User: How does a nanobody grip a mostly helical surface where acidic and polar side chains surround a few greasy ones? The target is a Rid family detoxifying hydrolase from Bacillales.

Target sequence: MNVMSSKFAPTAIGPYSQAIEHRGFIFMSGMLPIDPETNQLASLNIQEQTEQVLANIKNFLNDQGLELDQVIKTVMYITSMADFQVVNDIYASYFTTHRPARSCLEVSALPKGALIEIEAVVAKE

Starting nanobody: EVQLVESGGGLVQAGESLRLSCAASGSISGANFLGWYRQPPGKQREGVAAIISDTLKFYAESVKGRFAISKANAKNTVYLQMNSLRPEDTAVYYCKVRIGPKTYWGQGTQVTVSS

Structure prediction before any mutation:
């Protein structure tokens, strides 16, 4: 079991790791739309928050020598299902050829007032 | 390292048009995010328009139908065409580009729209 981290994704600010690798799988914590350079929410609409979350995931994986096409499962948490189509369009622009298994849920709230959070499971091989 | 330089701002009358340019010192063809933001006097910076993944264009509700974002990869330049300008469009306009893990901002260009 290996604890993984990257400065290109939001810093863990509580009792959790950014990701854990075990037996060829990587379990990523839910990514918030926080700009890792400023440590603030993208402070914008759902479009910009969704892009920030997906960039955080991609940049974390690239820092580990991995790619988005190794993601096998995502869970999307959104605060309004009315945003689903715009979230889905941006998501599709990141997962163009390989598409992970996916769940999407509407939740009452997310940390720091975020509109979206995405967690991912990644296969190293 | 990419540097961004905005230009095309100025003082105009309500109803007129301006075209902003954001020239990058390096290639923008690989950028996942290209966007324009503005900071009105005494207010927080807000998103105006964006191109995500080369193809998806998004606009703030207040500018839909009046502003158009575009890019020319051969010129490493992002544009904002601003039509039917209003006094409330007065702001410093900034461009933002994300390439890999790096986010780049320009220094801003002032747009002032008088009534």
């Amino acid at each position: 079991m290996n604890v993984m981290s990257s400065k290109f994704a939001p810093t863990a600010i509580g009792p959790y790791s950014q990701a854990i690798e075990h037996r060829g799988f990587i379990f990523m914590s839910g990514m918030l739309p926080i700009d890792p350079e400023t440590n603030q929410l993208a402070s914008l609409n759902i479009q910009e928050q969704t892009e920030q979350v997906l960039a955080n995931i991609k940049n974390f994986l690239n820092d580990q020598g991995l790619e988005l096409d190794q993601v096998i499962k995502t869970v999307m948490y959104i605060t309004s299902m009315a945003d689903f189509q715009v979230v889905n369009d941006i998501y599709a622009s990141y997962f163009t050829t390989h598409r992970p298994a996916r769940s999407c849920l509407e939740v009452s709230a997310l940390p720091k007032g975020a509109l979206i959070e995405i967690e991912a499971v990644v296969a190293k091989e | 390292e990419v540097q961004l330089v905005e230009s095309g701002g100025g003082l105009v009358q309500a109803g007129e048009s301006l075209r902003l340019s954001c020239a990058a010192s390096g290639s923008i063809s690989g950028a996942n995010f290209l966007g324009w933001y503005r900071q009105p006097p005494g207010k927080q910076r807000e998103g105006v328009a964006a191109i995500i993944s080369d193809t998806l264009k998004f606009y703030a509700e207040s500018v839909k139908g009046r502003f158009a974002i575009s890019k020319a990869n051969a010129k490493n330049t992002v544009y904002l065409q601003m039509n039917s300008l209003r006094p409330e469009d007065t702001a410093v306009y900034y461009c933002k580009v994300r390439i890999g893990p790096k986010t780049y901002w320009g220094q801003g260009t002032q747009v002032t729209v008088s009534s």

Expert: It has to cover the greasy spots while giving partners to the polar groups it takes away from water. All structures and outcomes here come from computation, with nothing measured experimentally. Residues are numbered sequentially along each chain, not by an antibody scheme.

User: What does glycine in place of the binder's Phe58 do?

Expert: It is predicted to be strongly deleterious. This CDR2 ring lies against the target's Gln47, Val86 and Ile90, and without it no reliable pose emerges. Glycine presumably leaves that largely hydrophobic patch uncovered.

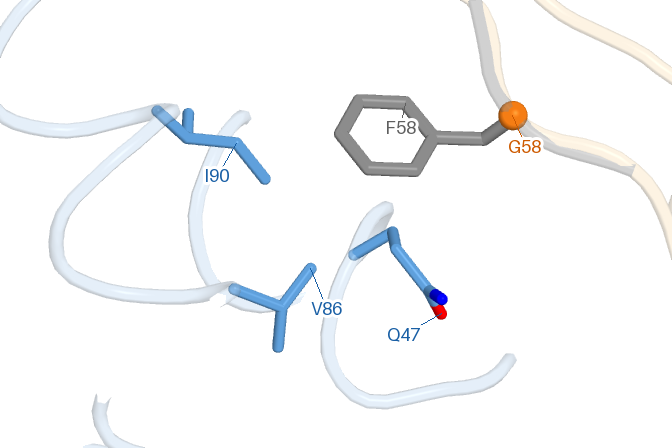
Glycine in place of Phe58, laid onto the earlier pose by the target's Gln47, Val86 and Ile90, with the old side chain gray, the new residue orange and target residues blue. The close-ups each come from a single predicted structure, whose polar contacts are dashed; some don't hold up in repeat predictions, and the text doesn't count them.

User: And tryptophan in place of Ile52, also in CDR2?

Expert: That variant underperforms badly in silico. Isoleucine nestles against the target's Glu51 and Ile90, whereas the tryptophan variant cannot be placed with confidence. The indole may be too bulky here.

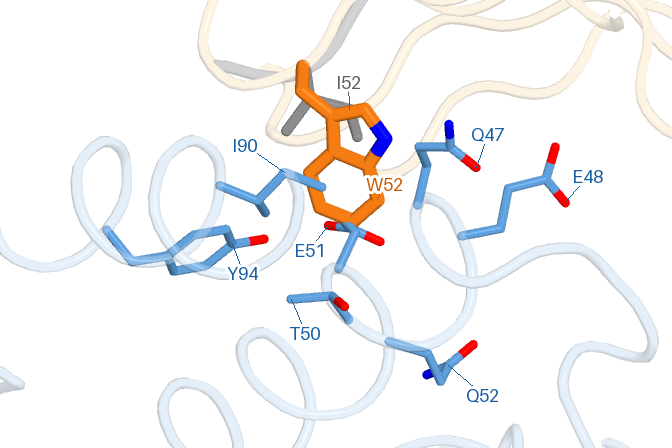
Tryptophan in place of Ile52, laid onto the earlier pose near the target's Glu51, Ile90 and Tyr94.

User: What about arginine in place of the binder's Phe58?

Expert: The swap is predicted to be highly deleterious. The ring's contacts give way to an uncertain pose, probably because a flexible, charged chain is poor cover for the target's Val86 and Ile90.

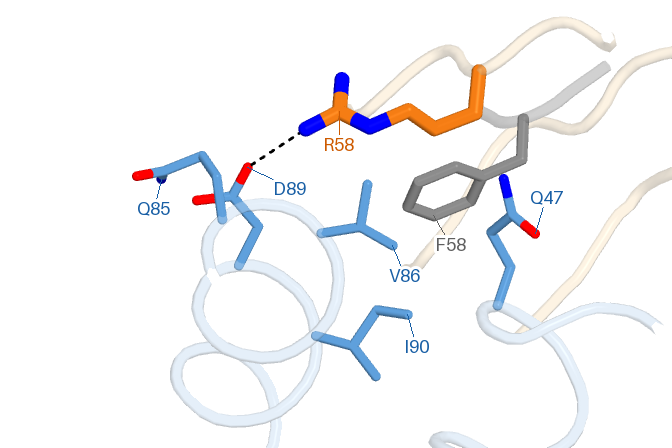
Arginine in place of Phe58, near the target's Gln47, Val86, Asp89 and Ile90.

User: In CDR3, how does leucine in place of Pro101 fare?

Expert: It underperforms the starting design by far in silico. Proline rests on the target's Phe8 and Asn59, and leucine yields no dependable pose. Both are nonpolar, so proline's shape or its restraint of the loop may matter.

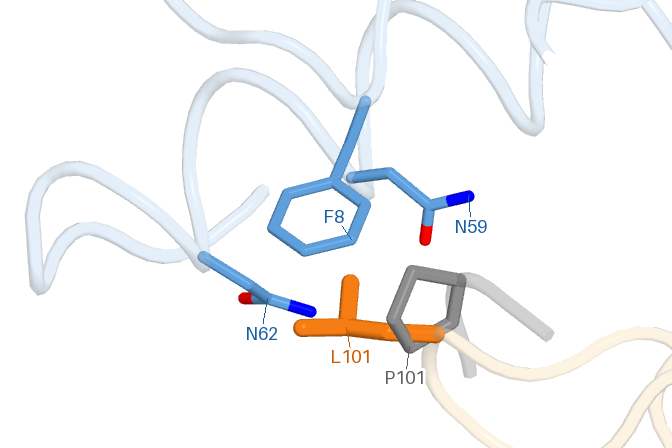
Leucine in place of Pro101, near the target's Phe8, Asn59 and Asn62.

User: Suppose CDR3 takes alanine in place of Gly100, isoleucine in place of Pro101 and phenylalanine in place of Lys102?

Expert: Together they are predicted to be deleterious. The original loop offers a backbone hydrogen bond to the target's Asn59, the proline contacts and a salt bridge to its Glu37. The variant's pose is unresolved, and no single swap can be blamed.

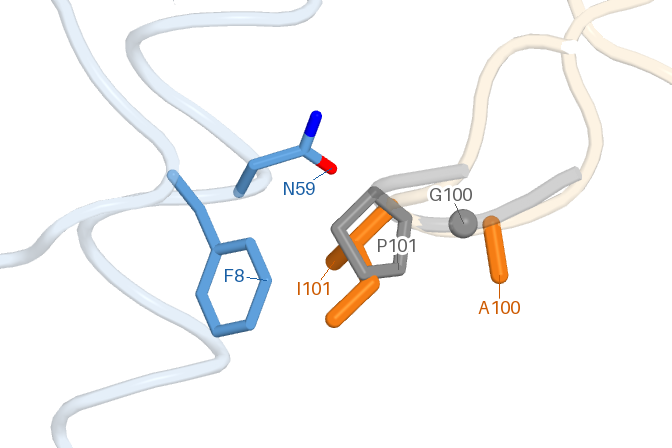
Alanine in place of Gly100 and isoleucine in place of Pro101, near the target's Phe8 and Asn59.

User: And a binder with valine in place of Leu56, alanine in place of Pro101 and serine in place of Thr103?

Expert: In silico, it underperforms severely. Leu56 leans on the target's Ile90, Pro101 on its Phe8 and Asn59, and Thr103 grazes its Glu37. Trimming all three leaves no trustworthy pose, perhaps through lost packing, though their shares are unknown.

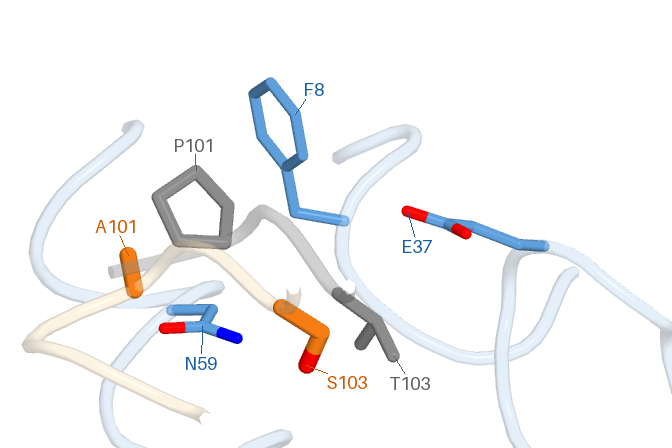
Alanine in place of Pro101 and serine in place of Thr103, near the target's Phe8, Glu37 and Asn59.

User: What happens in CDR1 with phenylalanine in place of Asn32?

Expert: A large deleterious effect is predicted. Asparagine only brushes the target's Glu51, Lys58 and Tyr94, yet the variant finds no convincing pose. A big nonpolar ring may crowd these polar neighbours.

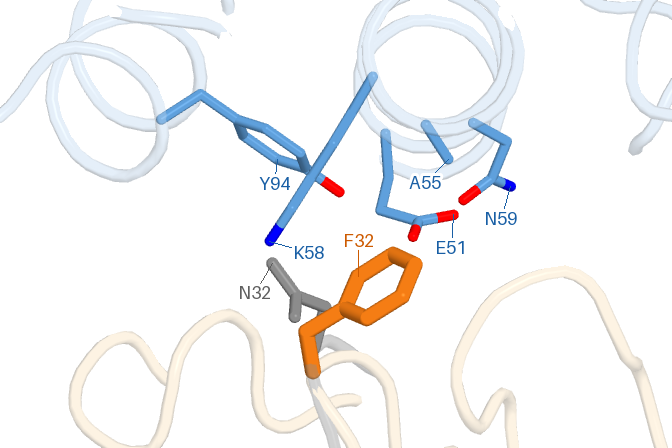
Phenylalanine in place of Asn32, near the target's Glu51, Lys58 and Tyr94.

User: How about tryptophan in place of the binder's Phe33?

Expert: This variant outperforms the start in silico and becomes the running best. Tryptophan keeps phenylalanine's contacts with the target's Glu48 and Glu51 and also reaches Gln47. Its broader face plausibly covers more of their aliphatic stems.

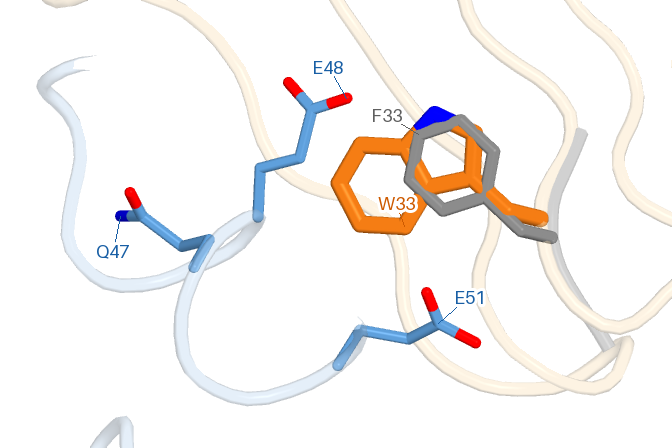
Tryptophan in place of Phe33, near the target's Gln47, Glu48 and Glu51.

User: With that kept, what does glutamine in place of the binder's Leu56 do?

Expert: It is predicted to be very deleterious. In the running best, leucine sits against the target's Asp89 and Ile90, while glutamine leaves the pose in doubt. An amide is probably a poor partner for Ile90.

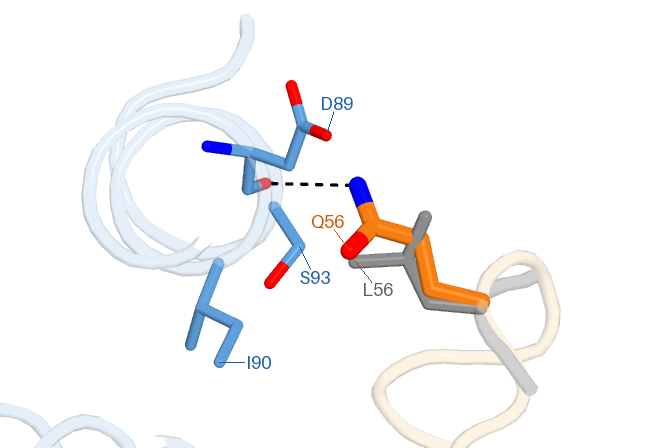
Glutamine in place of Leu56, near the target's Asp89, Ile90 and Ser93.

User: And asparagine in place of Ser53, in CDR2?

Expert: The swap is predicted to be beneficial, and joins Trp33 in the running best. Serine by now only skims the target's Ser93 and Tyr94. Asparagine packs against both and hydrogen-bonds to the side chain and backbone of Ser93, suggesting that its extra reach suits this polar spot.

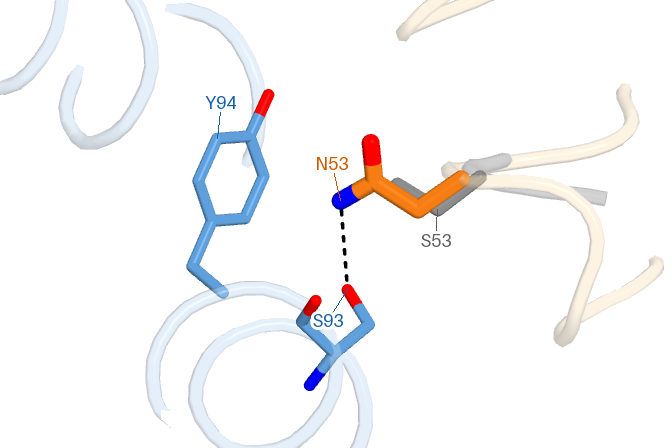
Asparagine in place of Ser53, near the target's Ser93 and Tyr94.

User: What of proline in place of the binder's Leu56?

Expert: It underperforms the running best in silico. Contact shifts from the target's Asp89 and Ile90 to its Ser93, which apparently does not make up for the lost hydrophobic packing.

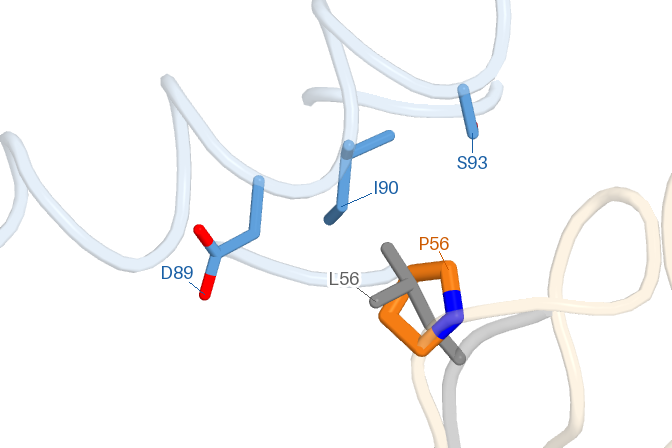
Proline in place of Leu56, near the target's Asp89, Ile90 and Ser93.

User: Or serine in place of that same Leu56?

Expert: Serine is predicted to be sharply deleterious. It loses the target's Ile90 and scarcely meets Asp89. Taken with glutamine and proline, this suggests that the position needs both reach and nonpolar character.

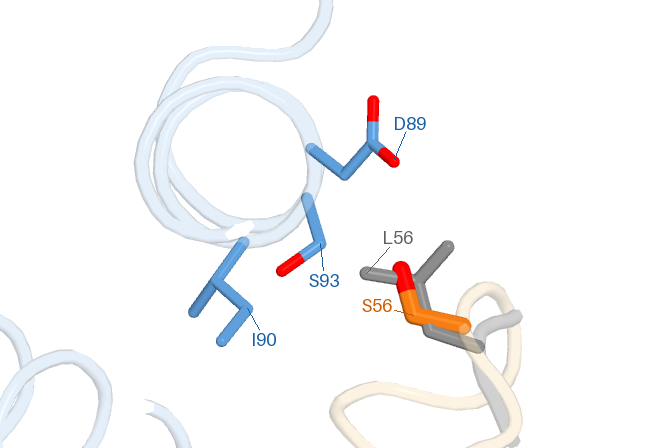
Serine in place of Leu56, near the target's Asp89, Ile90 and Ser93.

User: What if the binder has serine in place of Asn32, alanine in place of Leu34 and lysine in place of Thr55?

Expert: The trio outperforms the running best in silico, so all three carry forward. Ser32 hydrogen-bonds to the target's Glu51, which asparagine merely grazed, and Lys55 turns a faint touch on the target's Ser93 into packing. Position 34 has no steady target contact before or after. Either new contact could help, but neither is isolated.

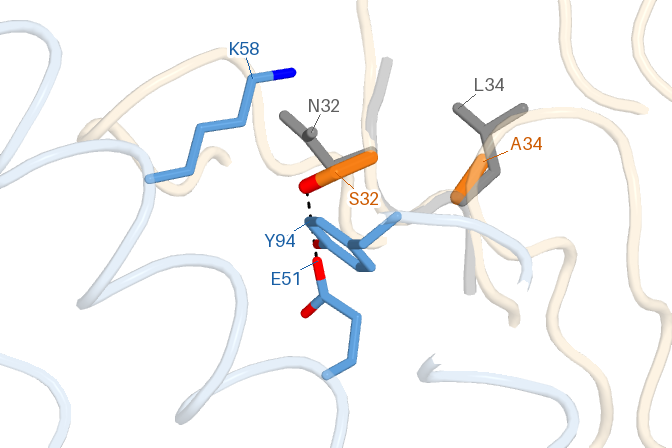
Serine in place of Asn32 and alanine in place of Leu34, with the target's Glu51, Lys58 and Tyr94.

User: How does proline in place of the binder's Gly100 fare?

Expert: The prediction is strongly deleterious. Glycine's backbone hydrogen bond to the target's Asn59 fades to a glancing contact, and the binder's Lys55 stops packing against the target's Ser93. Proline lacks a backbone NH and restricts the loop, and either could explain this.

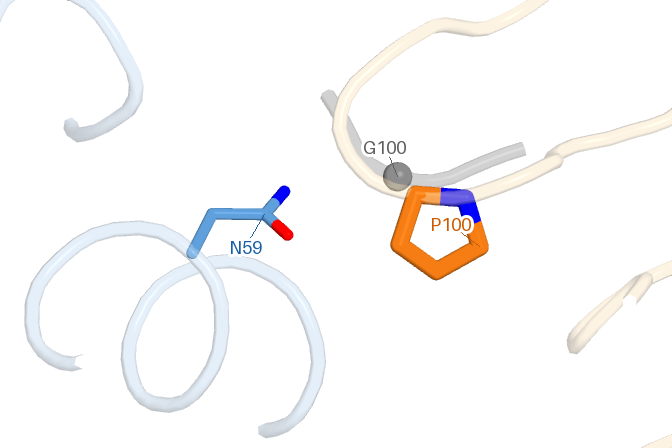
Proline in place of Gly100, near the target's Asn59.

User: And proline in place of the binder's Ile52?

Expert: It underperforms by a wide margin in silico. Packing against the target's Glu51 and Ile90 disappears. The binder also loses Asn53's packing on Tyr94, Lys55's on Ser93 and Thr103's backbone hydrogen bond to Glu37. Such scattered losses suggest that isoleucine helps seat the whole nanobody.

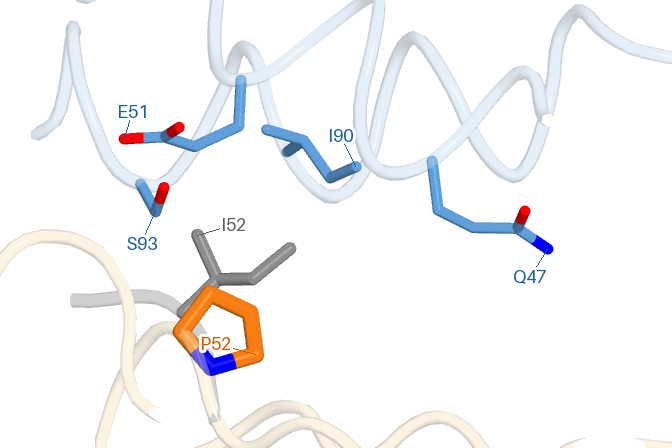
Proline in place of Ile52, near the target's Gln47, Glu51, Ile90 and Ser93.

User: What about a binder with valine in place of Ile52, valine in place of Phe58 and threonine in place of Pro101?

Expert: That combination is predicted to be heavily deleterious. Val52 only skims the target's Glu51, Ile90, Ser93 and Tyr94. Val58 keeps the target's Gln47 and Ile90 but misses Val86, while Thr101 retains proline's partners. Lys55's packing and the backbone hydrogen bonds of Gly100 and Thr103 also vanish from the binder. Smaller side chains may loosen the fit, but the swaps cannot be judged separately.

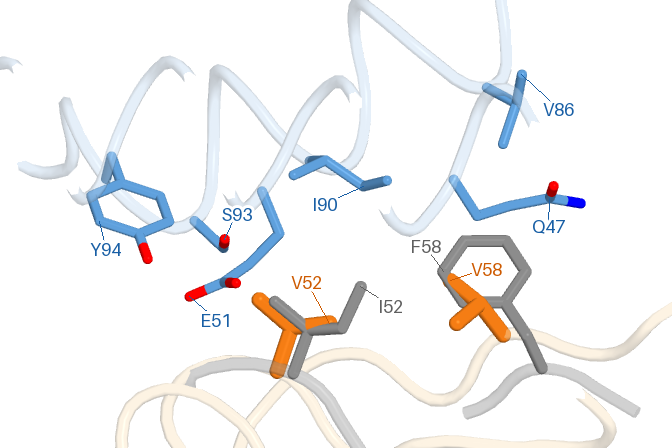
Valine in place of both Ile52 and Phe58, near the target's Gln47, Glu51, Val86 and Ile90.

User: Which design is best overall?

Expert: The one carrying Ser32, Trp33, Ala34, Asn53 and Lys55. It far outperforms the start in silico, and its interface is predicted with confidence.

Final nanobody: EVQLVESGGGLVQAGESLRLSCAASGSISGASWAGWYRQPPGKQREGVAAIINDKLKFYAESVKGRFAISKANAKNTVYLQMNSLRPEDTAVYYCKVRIGPKTYWGQGTQVTVSS

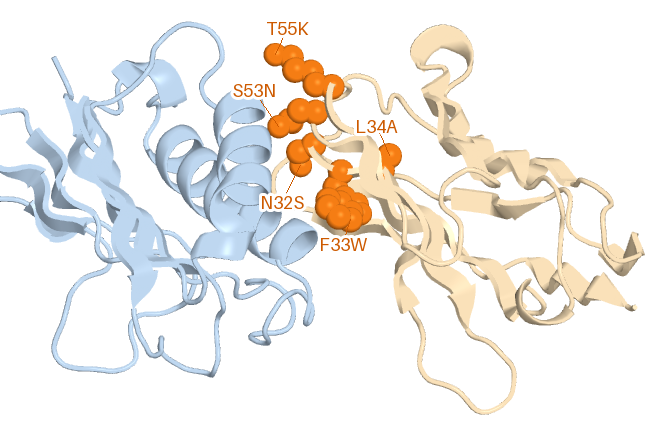
The final complex, with the target pale blue, the binder pale orange and side chains that differ from the start as orange spheres.

User: So what does this target want from a binder?

Expert: The predictions favor well-fitted hydrophobic cover for the target's Ile90, supplied by the binder's Ile52, Leu56 and Phe58, with the ring also reaching the target's Val86. They favor a broad aromatic at binder position 33, over the target's Glu48 and Glu51, and asparagine at 53, bonding to its Ser93. Ser32 and Lys55 add contacts, though their support comes only jointly with Ala34.

In the modelled interface, the binder's Lys96, Arg98 and Lys102 pair with the target's Glu48, Glu51 and Glu37 respectively, and framework Tyr37 hydrogen-bonds to the target's Glu48. None of those is varied alone. CDR3 fares best keeping Gly100 and Pro101 against the target's Asn59 and Phe8.

On the binder, the predictions argue against large rings at 32 or 52, proline at 52, 56 or 100, leucine at 101, and tiny or polar replacements at 56 and 58.